# A minibinder against Mycobacteriales ferredoxin

The target is a ferredoxin from Mycobacteriales, one of a family of small iron-sulfur electron carriers.

Target sequence: MKVRVNPDRCVGNGICEAVAPELFIVEDDGQARLLVDDIPAAQHELATEAVQSCPAQALDILDTERRP

Starting minibinder, 92 residues: SLSEAYAKLAKEVVDALKEAKTPKEAVEAIKDIAIRYIDMFAKKNVAKVLKTIGEAVEENAEDAGFDEKEINKELSKVMKKIARYIRRKFNQ

Folding the sequences together gives this model.
């Protein structure tokens, strides 16, 4: 699982960081960033929850690599 | 009852935005509201508490007279404090 930040939609409110502080950080420029390239399987539910919690819908889940 | 709690949370956030004179004052009131609701709920509900706050701010800050970029910058600072609180409360 990978998550992408849409810089045009990201307002930097910090909710993704509050939900999943090991996966997301909001930098001083007001943009959210991923702390990891691939979301570990143990954290997929938390990452999904953080994505769904973003009110600006600035986070996208990219999981095409898992298809058989 | 959880859906009623989230609606009440949203209303408290909107009221805090309308009563505050500065973005910093608004987000400090929002932090206190957030901590109260996080204390009442299990870990599984915290993300929806935070989503509800974010949606209320996004939808209402401009009507309350705040610049969206400025209020979101102040909100991010408060969210970092809330994240530390959540980690300590749930040992995460």
């Amino acid at each position: 699982m990978k998550v992408r930040v849409n810089p045009d939609r990201c307002v930097g409110n910090g909710i993704c960081e509050a939900v999943a502080p090991e996966l997301f950080i909001v930098e001083d420029d007001g943009q959210a960033r991923l702390l990891v390239d691939d979301i570990p399987a143990a954290q997929h539910e938390l990452a999904t929850e953080a994505v769904q919690s973003c009110p600006a819908q600035a986070l996208d889940i990219l999981d095409t690599e898992r298809r058989p | 009852s959880l859906s009623e709690a989230y609606a009440k949370l949203a209303k408290e956030v909107v009221d805090a935005l309308k009563e505050a004179k500065t973005p910093k004052e608004a987000v400090e009131a929002i932090k206190d509201i957030a901590i109260r609701y996080i204390d009442m709920f299990a870990k599984k509900n915290v993300a929806k508490v935070l989503k509800t706050i974010g949606e209320a701010v996004e939808e209402n800050a401009e009507d309350a007279g705040f610049d969206e970029k400025e209020i979101n910058k102040e909100l991010s600072k408060v969210m970092k404090k809330i994240a530390r609180y959540i980690r300590r409360k749930f040992n995460q």

The site spans two target helices (I15 to V19 and E49 to S53), the loops around target N13 and P55, and a strand carrying target V26. Binder helices 3 and 4 face it. Below, residues belong to the binder unless marked as the target's.

All structures and effects on binding are computed from predicted complexes, and none is measured. Each design is built on and compared with the working design, the best one so far.

## Helix 3 and the outlying loops

K51->F + E58->D gives a poorer predicted binder. In the starting design, K51 hydrogen bonds to the backbone of target Q52 and rests on target S53, while E58 lies against target P55. The variant cannot be placed reliably. Phenylalanine's side chain cannot donate that hydrogen bond, a plausible cause, though the shorter aspartate may contribute.

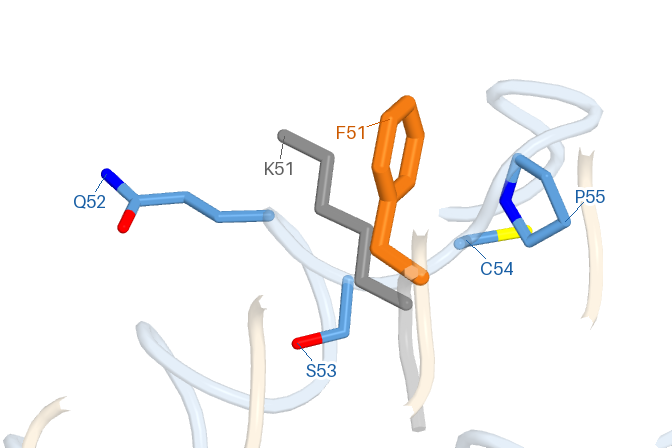
K51->F, with the old side chain in gray, the new one in orange and target Q52, S53, C54 and P55 in blue. In every panel, a dashed line is a polar contact in that particular model; some don't hold up in repeat predictions, and the text doesn't count them.

T22->S + D67->E is predicted to be neutral, and the working design stays unchanged. Both are conservative substitutions in loops that make no lasting contact with the target before or after.

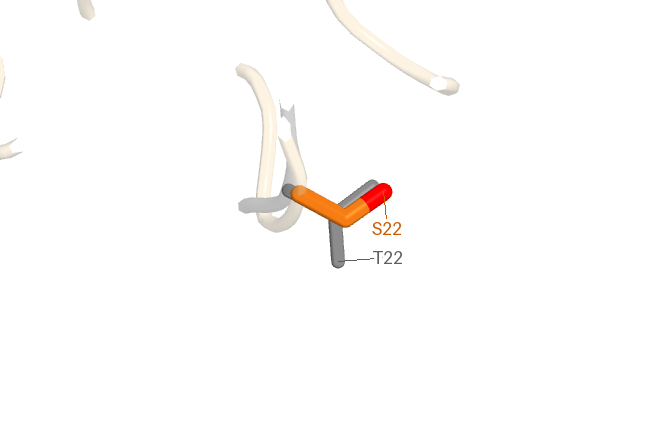
T22->S, with no target residue near enough to draw.

## Helix 4 and the target's N13 to P21 stretch

With S76->K + R87->T, predicted binding is much weaker. S76 hydrogen bonds to the backbone of target G12 and sits against target N13, whereas R87 only grazes target P21. No dependable binding mode emerges. A long lysine may not fit where serine approaches the loop so closely, although its effect is not separated from that of T87.

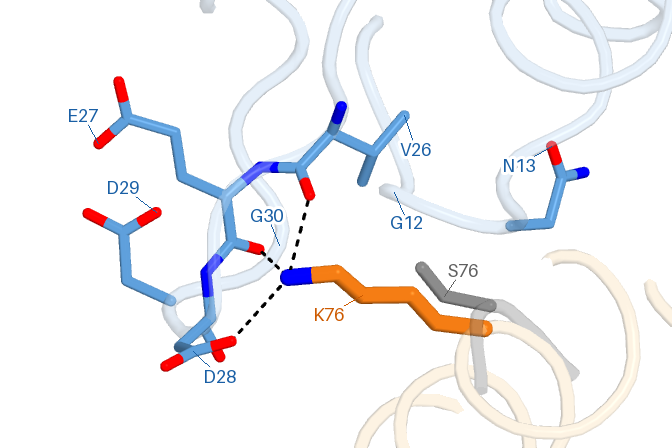
S76->K among target G12, N13 and V26 to G30.

S76->Q + R87->V is predicted to be strongly deleterious. The same contacts are at stake, and the binder's placement is again uncertain. Glutamine is uncharged, which suggests that size matters more than charge at position 76, but both designs also lose R87.

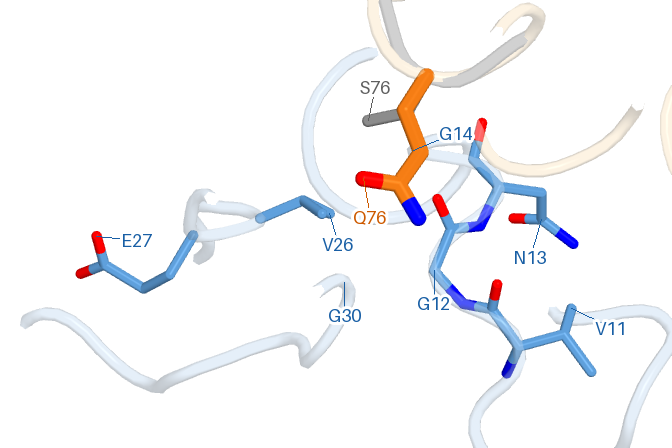
S76->Q laid onto the earlier design's pose, near target G12, N13 and V26.

K44->L + A83->F makes a far poorer predicted binder. K44, on helix 3, only brushes target E49, while A83, on helix 4, sits directly against target A18. The variant has no reliable pose. A phenyl ring in a close alanine-to-alanine contact could push the helices apart, making it the likelier cause.

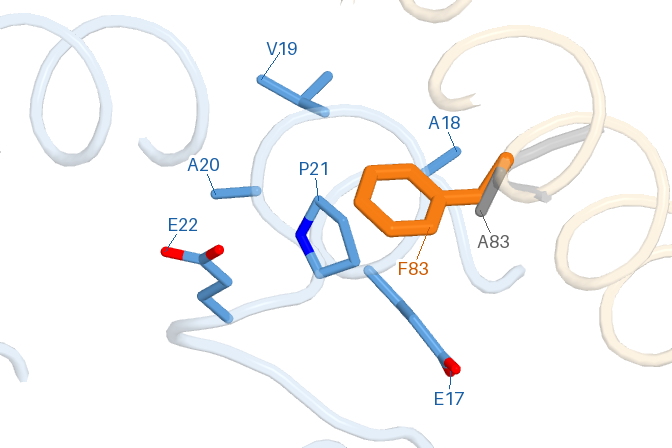
A83->F laid onto the earlier design's pose, facing target E17 to E22.

## The P55 loop and the central helical face

On K48->M + E58->M, the modelled interface improves, and both helix 3 substitutions enter the working design. Position 48 has no steady contact in either form. E58 touches only target P55, but M58 covers target P55 and A56. A flexible nonpolar chain probably suits this proline and alanine patch better than a carboxylate does, though M48 may also play a part.

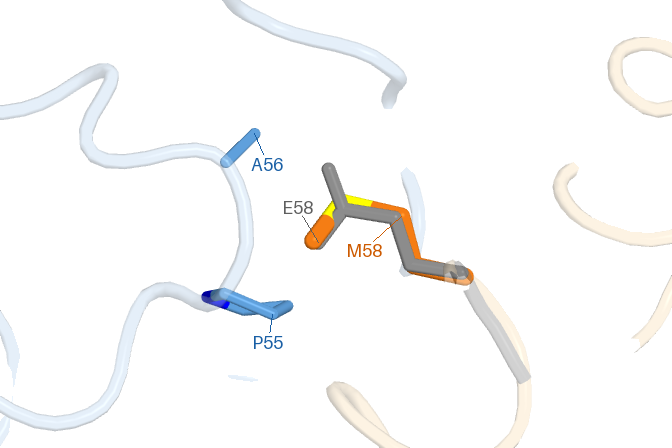
E58->M beside target P55 and A56.

A47->E + L75->F weakens predicted binding greatly. A47 nestles against target V19 and E49, and L75, on helix 4, is only just in reach of target N13. The new complex is too uncertain to read. Glutamate would bring bulk and a like charge next to target E49, and the phenylalanine may add crowding of its own.

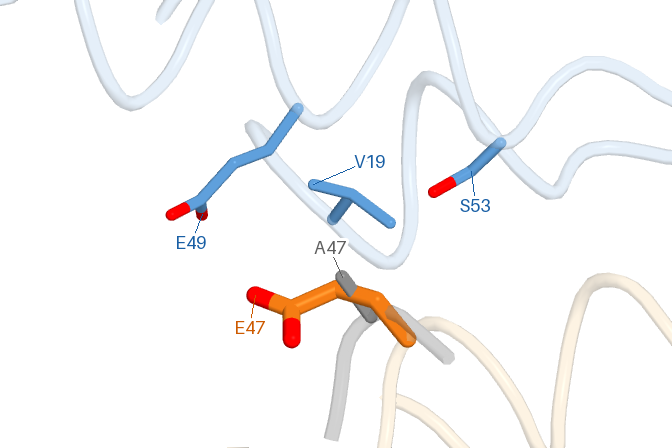
A47->E with target V19, E49 and S53.

E55->I + S76->A is predicted to be neutral and is not kept. On helix 3, I55 lies against target P55 just as E55 does. In the current working design, S76 hydrogen bonds to target N13 backbone to backbone, and A76 preserves this bond, so the serine hydroxyl appears dispensable.

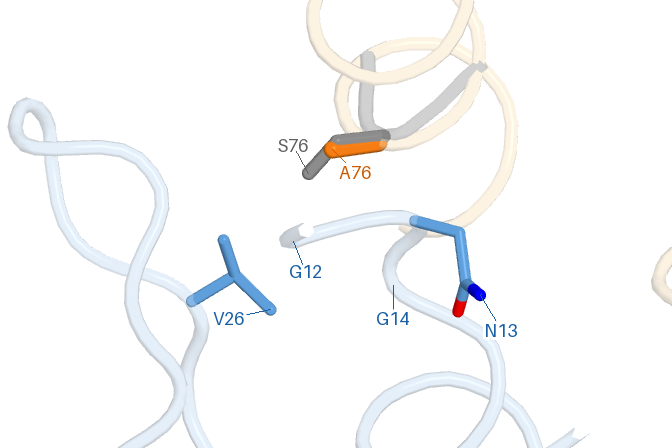
S76->A near target G12, N13, G14 and V26.

After L50->G + K51->R, the modelled interface deteriorates sharply. L50 covers target A18 and V19, and K51 bonds to the backbone of target Q52, but the variant finds no convincing pose. Glycine removes a hydrophobic side chain and tends to loosen a helix, while arginine keeps the charge with a different shape. Either could be responsible.

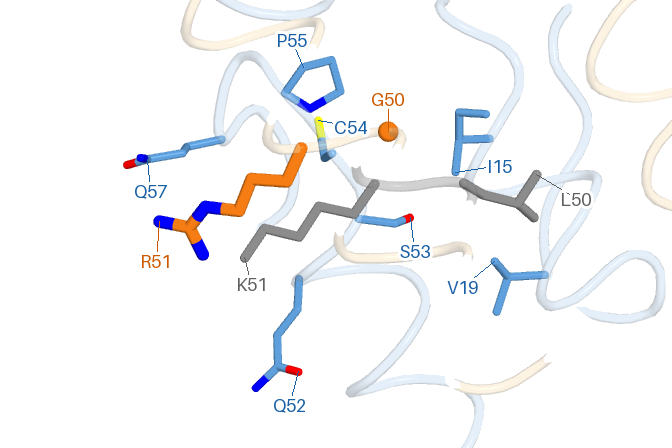
L50->G + K51->R with target I15, V19, Q52, S53 and P55.

M58->K + S76->L is predicted to be deleterious. K58 keeps target P55 but loses target A56. L76 presses against target G12, N13 and V26 in place of the backbone hydrogen bond. Elsewhere, K51 loses its bond to target Q52 and E55 leaves target P55, suggesting that the binder shifts, perhaps to make room for leucine.

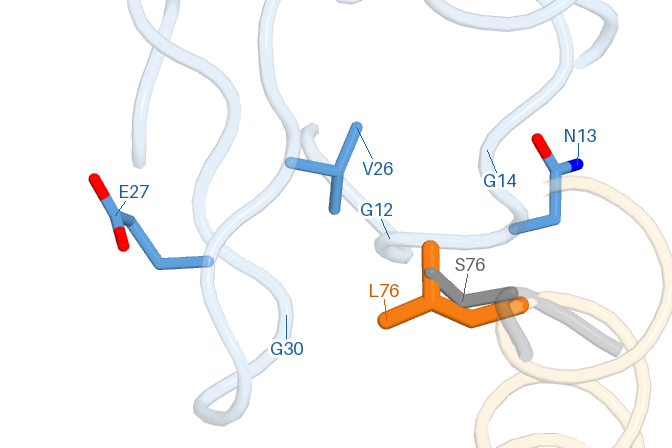
S76->L among target G12, N13, G14 and V26.

M79->N + A83->I yields a much poorer predicted binder. M79, on helix 4, spreads over target G14, I15 and A18, and A83 also meets target A18. The variant's contacts cannot be assigned with confidence. A short polar asparagine seems ill suited to this nonpolar surface, and branched isoleucine may be too bulky at position 83.

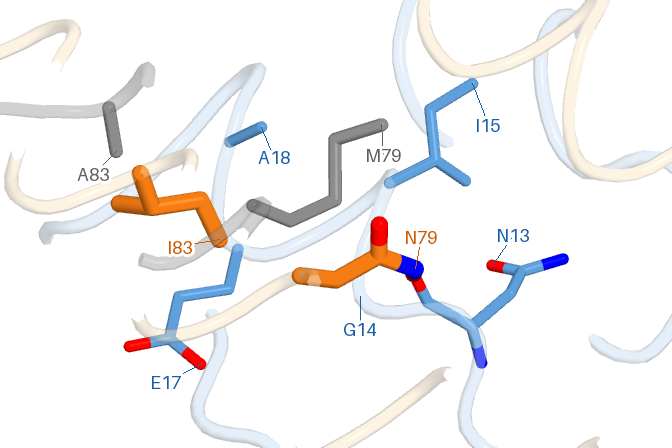
M79->N + A83->I facing target G14, I15, E17 and A18.

A47->G + E55->V is predicted to be beneficial, and both are carried forward. Where A47 leans on target V19 and E49, G47 hydrogen bonds through its backbone to target E49 and S53. V55 retains the contact with target P55, while L50 gives up target V19. Removing the methyl group may let helix 3 approach more closely, and valine may match the proline ring better, but their shares are unresolved.

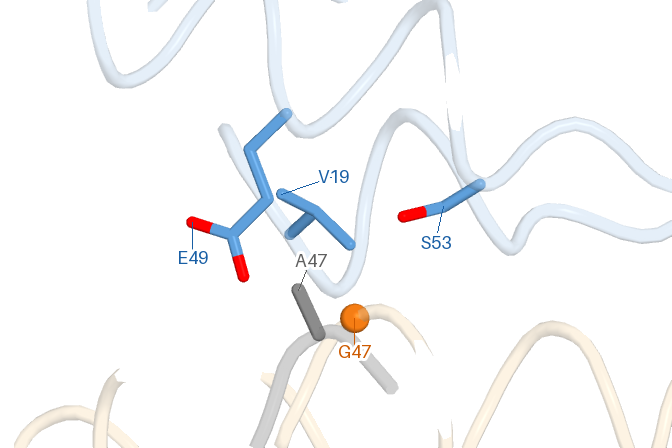
A47->G beside target V19, E49 and S53.

For S76->G + A83->R, predicted binding is far weaker. In the working design, S76 makes its backbone bond to target N13, and A83 fits against target A18 and P21. No trustworthy pose remains. As with phenylalanine and isoleucine, a larger residue at position 83 accompanies a large loss, consistent with a tight space, though G76 could also destabilize helix 4.

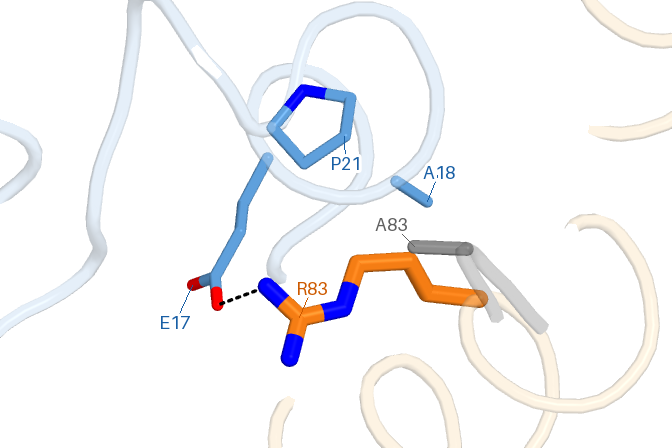
A83->R with target E17, A18 and P21.

## The supporting scaffold and the nonpolar contacts of helix 3

I35->K + F41->L is a better predicted binder and becomes the working design. Neither position 35, in helix 2, nor position 41, in a loop, holds a contact with the target before or after. The contacts do not explain the gain.

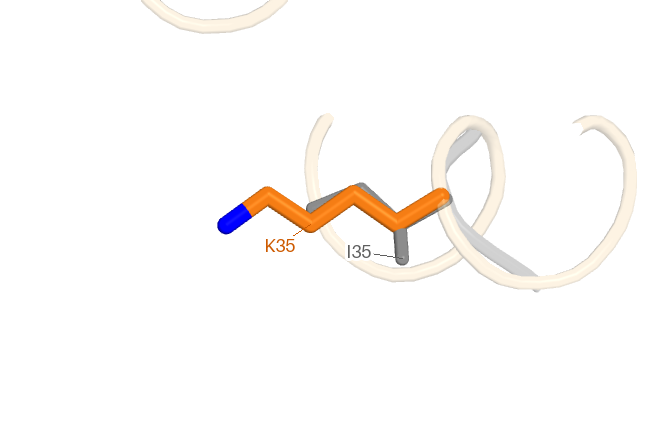
I35->K, with no target residue within drawing range.

With M58->E + E68->A, the modelled interface deteriorates. E58 reaches target P55 but not target A56, and A68, on helix 4, loses a marginal contact with target V11. Both charged replacements of M58 lose target A56, supporting a nonpolar preference here, although neither is tested alone.

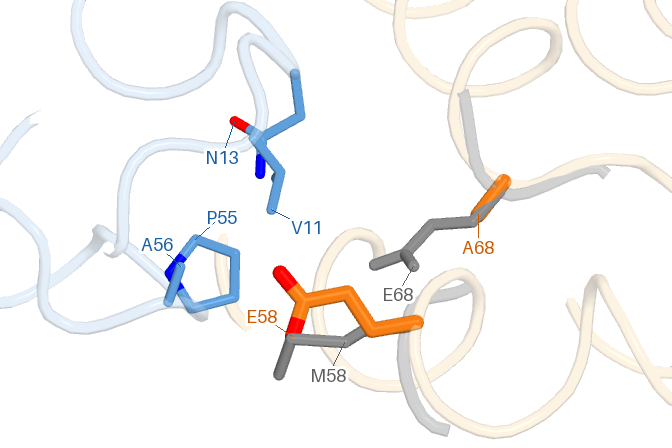
M58->E + E68->A with target V11, N13, P55 and A56.

L50->V + R87->K is predicted to be severely deleterious. L50 now spans target I15 and A18, whereas V50 reaches only target I15. K87 loses the glancing contact of R87 with target E22. Valine's shorter reach and lower helix propensity offer a likely explanation, though every design that replaces R87 also fares badly.

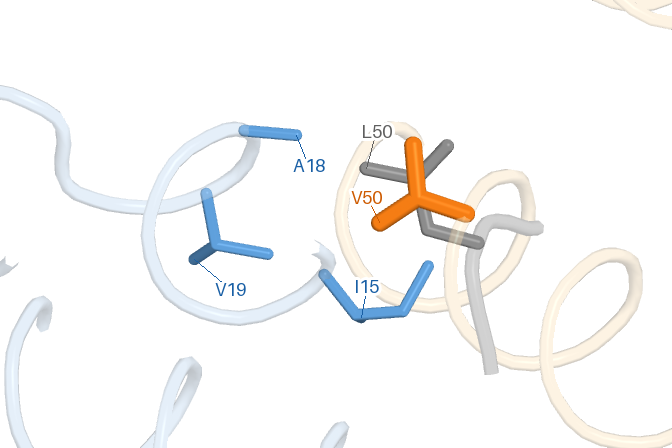
L50->V facing target I15, A18 and V19.

E4->R + A42->P gives stronger predicted binding, and both are kept. Position 4, in helix 1, and position 42, in a loop, have no persistent target contact in either form, so the contacts leave this unexplained. Proline might stiffen the loop leading into helix 3.

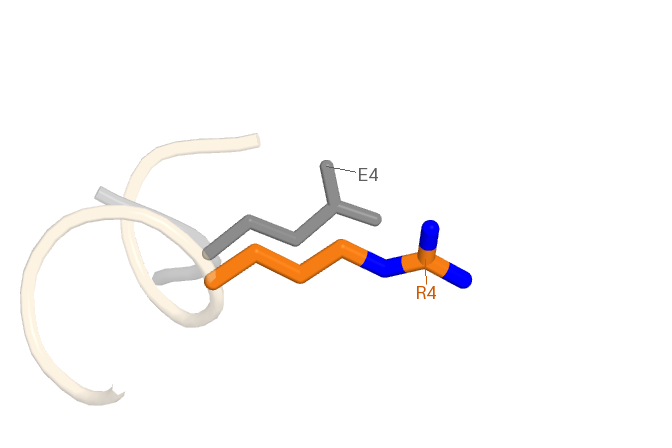
E4->R, with no target residue close enough to show.

## The interface as a whole

The best design is a far better predicted binder than the start, with a confidently modelled interface. It carries E4->R + I35->K + F41->L + A42->P + A47->G + K48->M + E55->V + E58->M.

Final sequence: SLSRAYAKLAKEVVDALKEAKTPKEAVEAIKDIAKRYIDMLPKKNVGMVLKTIGVAVMENAEDAGFDEKEINKELSKVMKKIARYIRRKFNQ

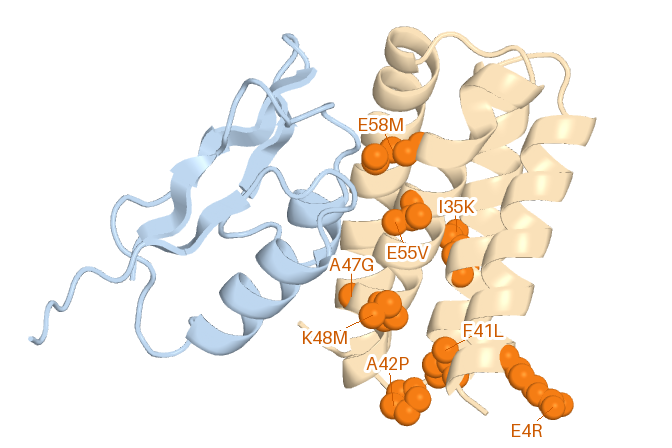
The final complex, with the target in pale blue, the binder in pale orange and side chains that differ from the start as orange spheres.

The predictions favor two closely fitting helices, with nonpolar side chains on the target's nonpolar patches. These are leucine at position 50 and methionine at 79 over target I15 and A18, and methionine at 58 over target P55 and A56. Position 55 is more tolerant, with glutamate, isoleucine and valine all reaching target P55.

Polar anchors flank this face. K51 bonds to the backbone of target Q52, and K80 forms a salt bridge with target E17 and bonds to the backbone of target V26. N72 rests on target V11, although neither it nor K80 is tested by substitution.

Where the chains come closest, the predictions favor small residues: glycine at 47, serine or alanine at 76, and alanine at 83. They disfavor bulk at those positions, an acid beside target E49, charge at 58, and shorter side chains at 50 or 79. Because all substitutions come in pairs, each of these preferences remains an inference.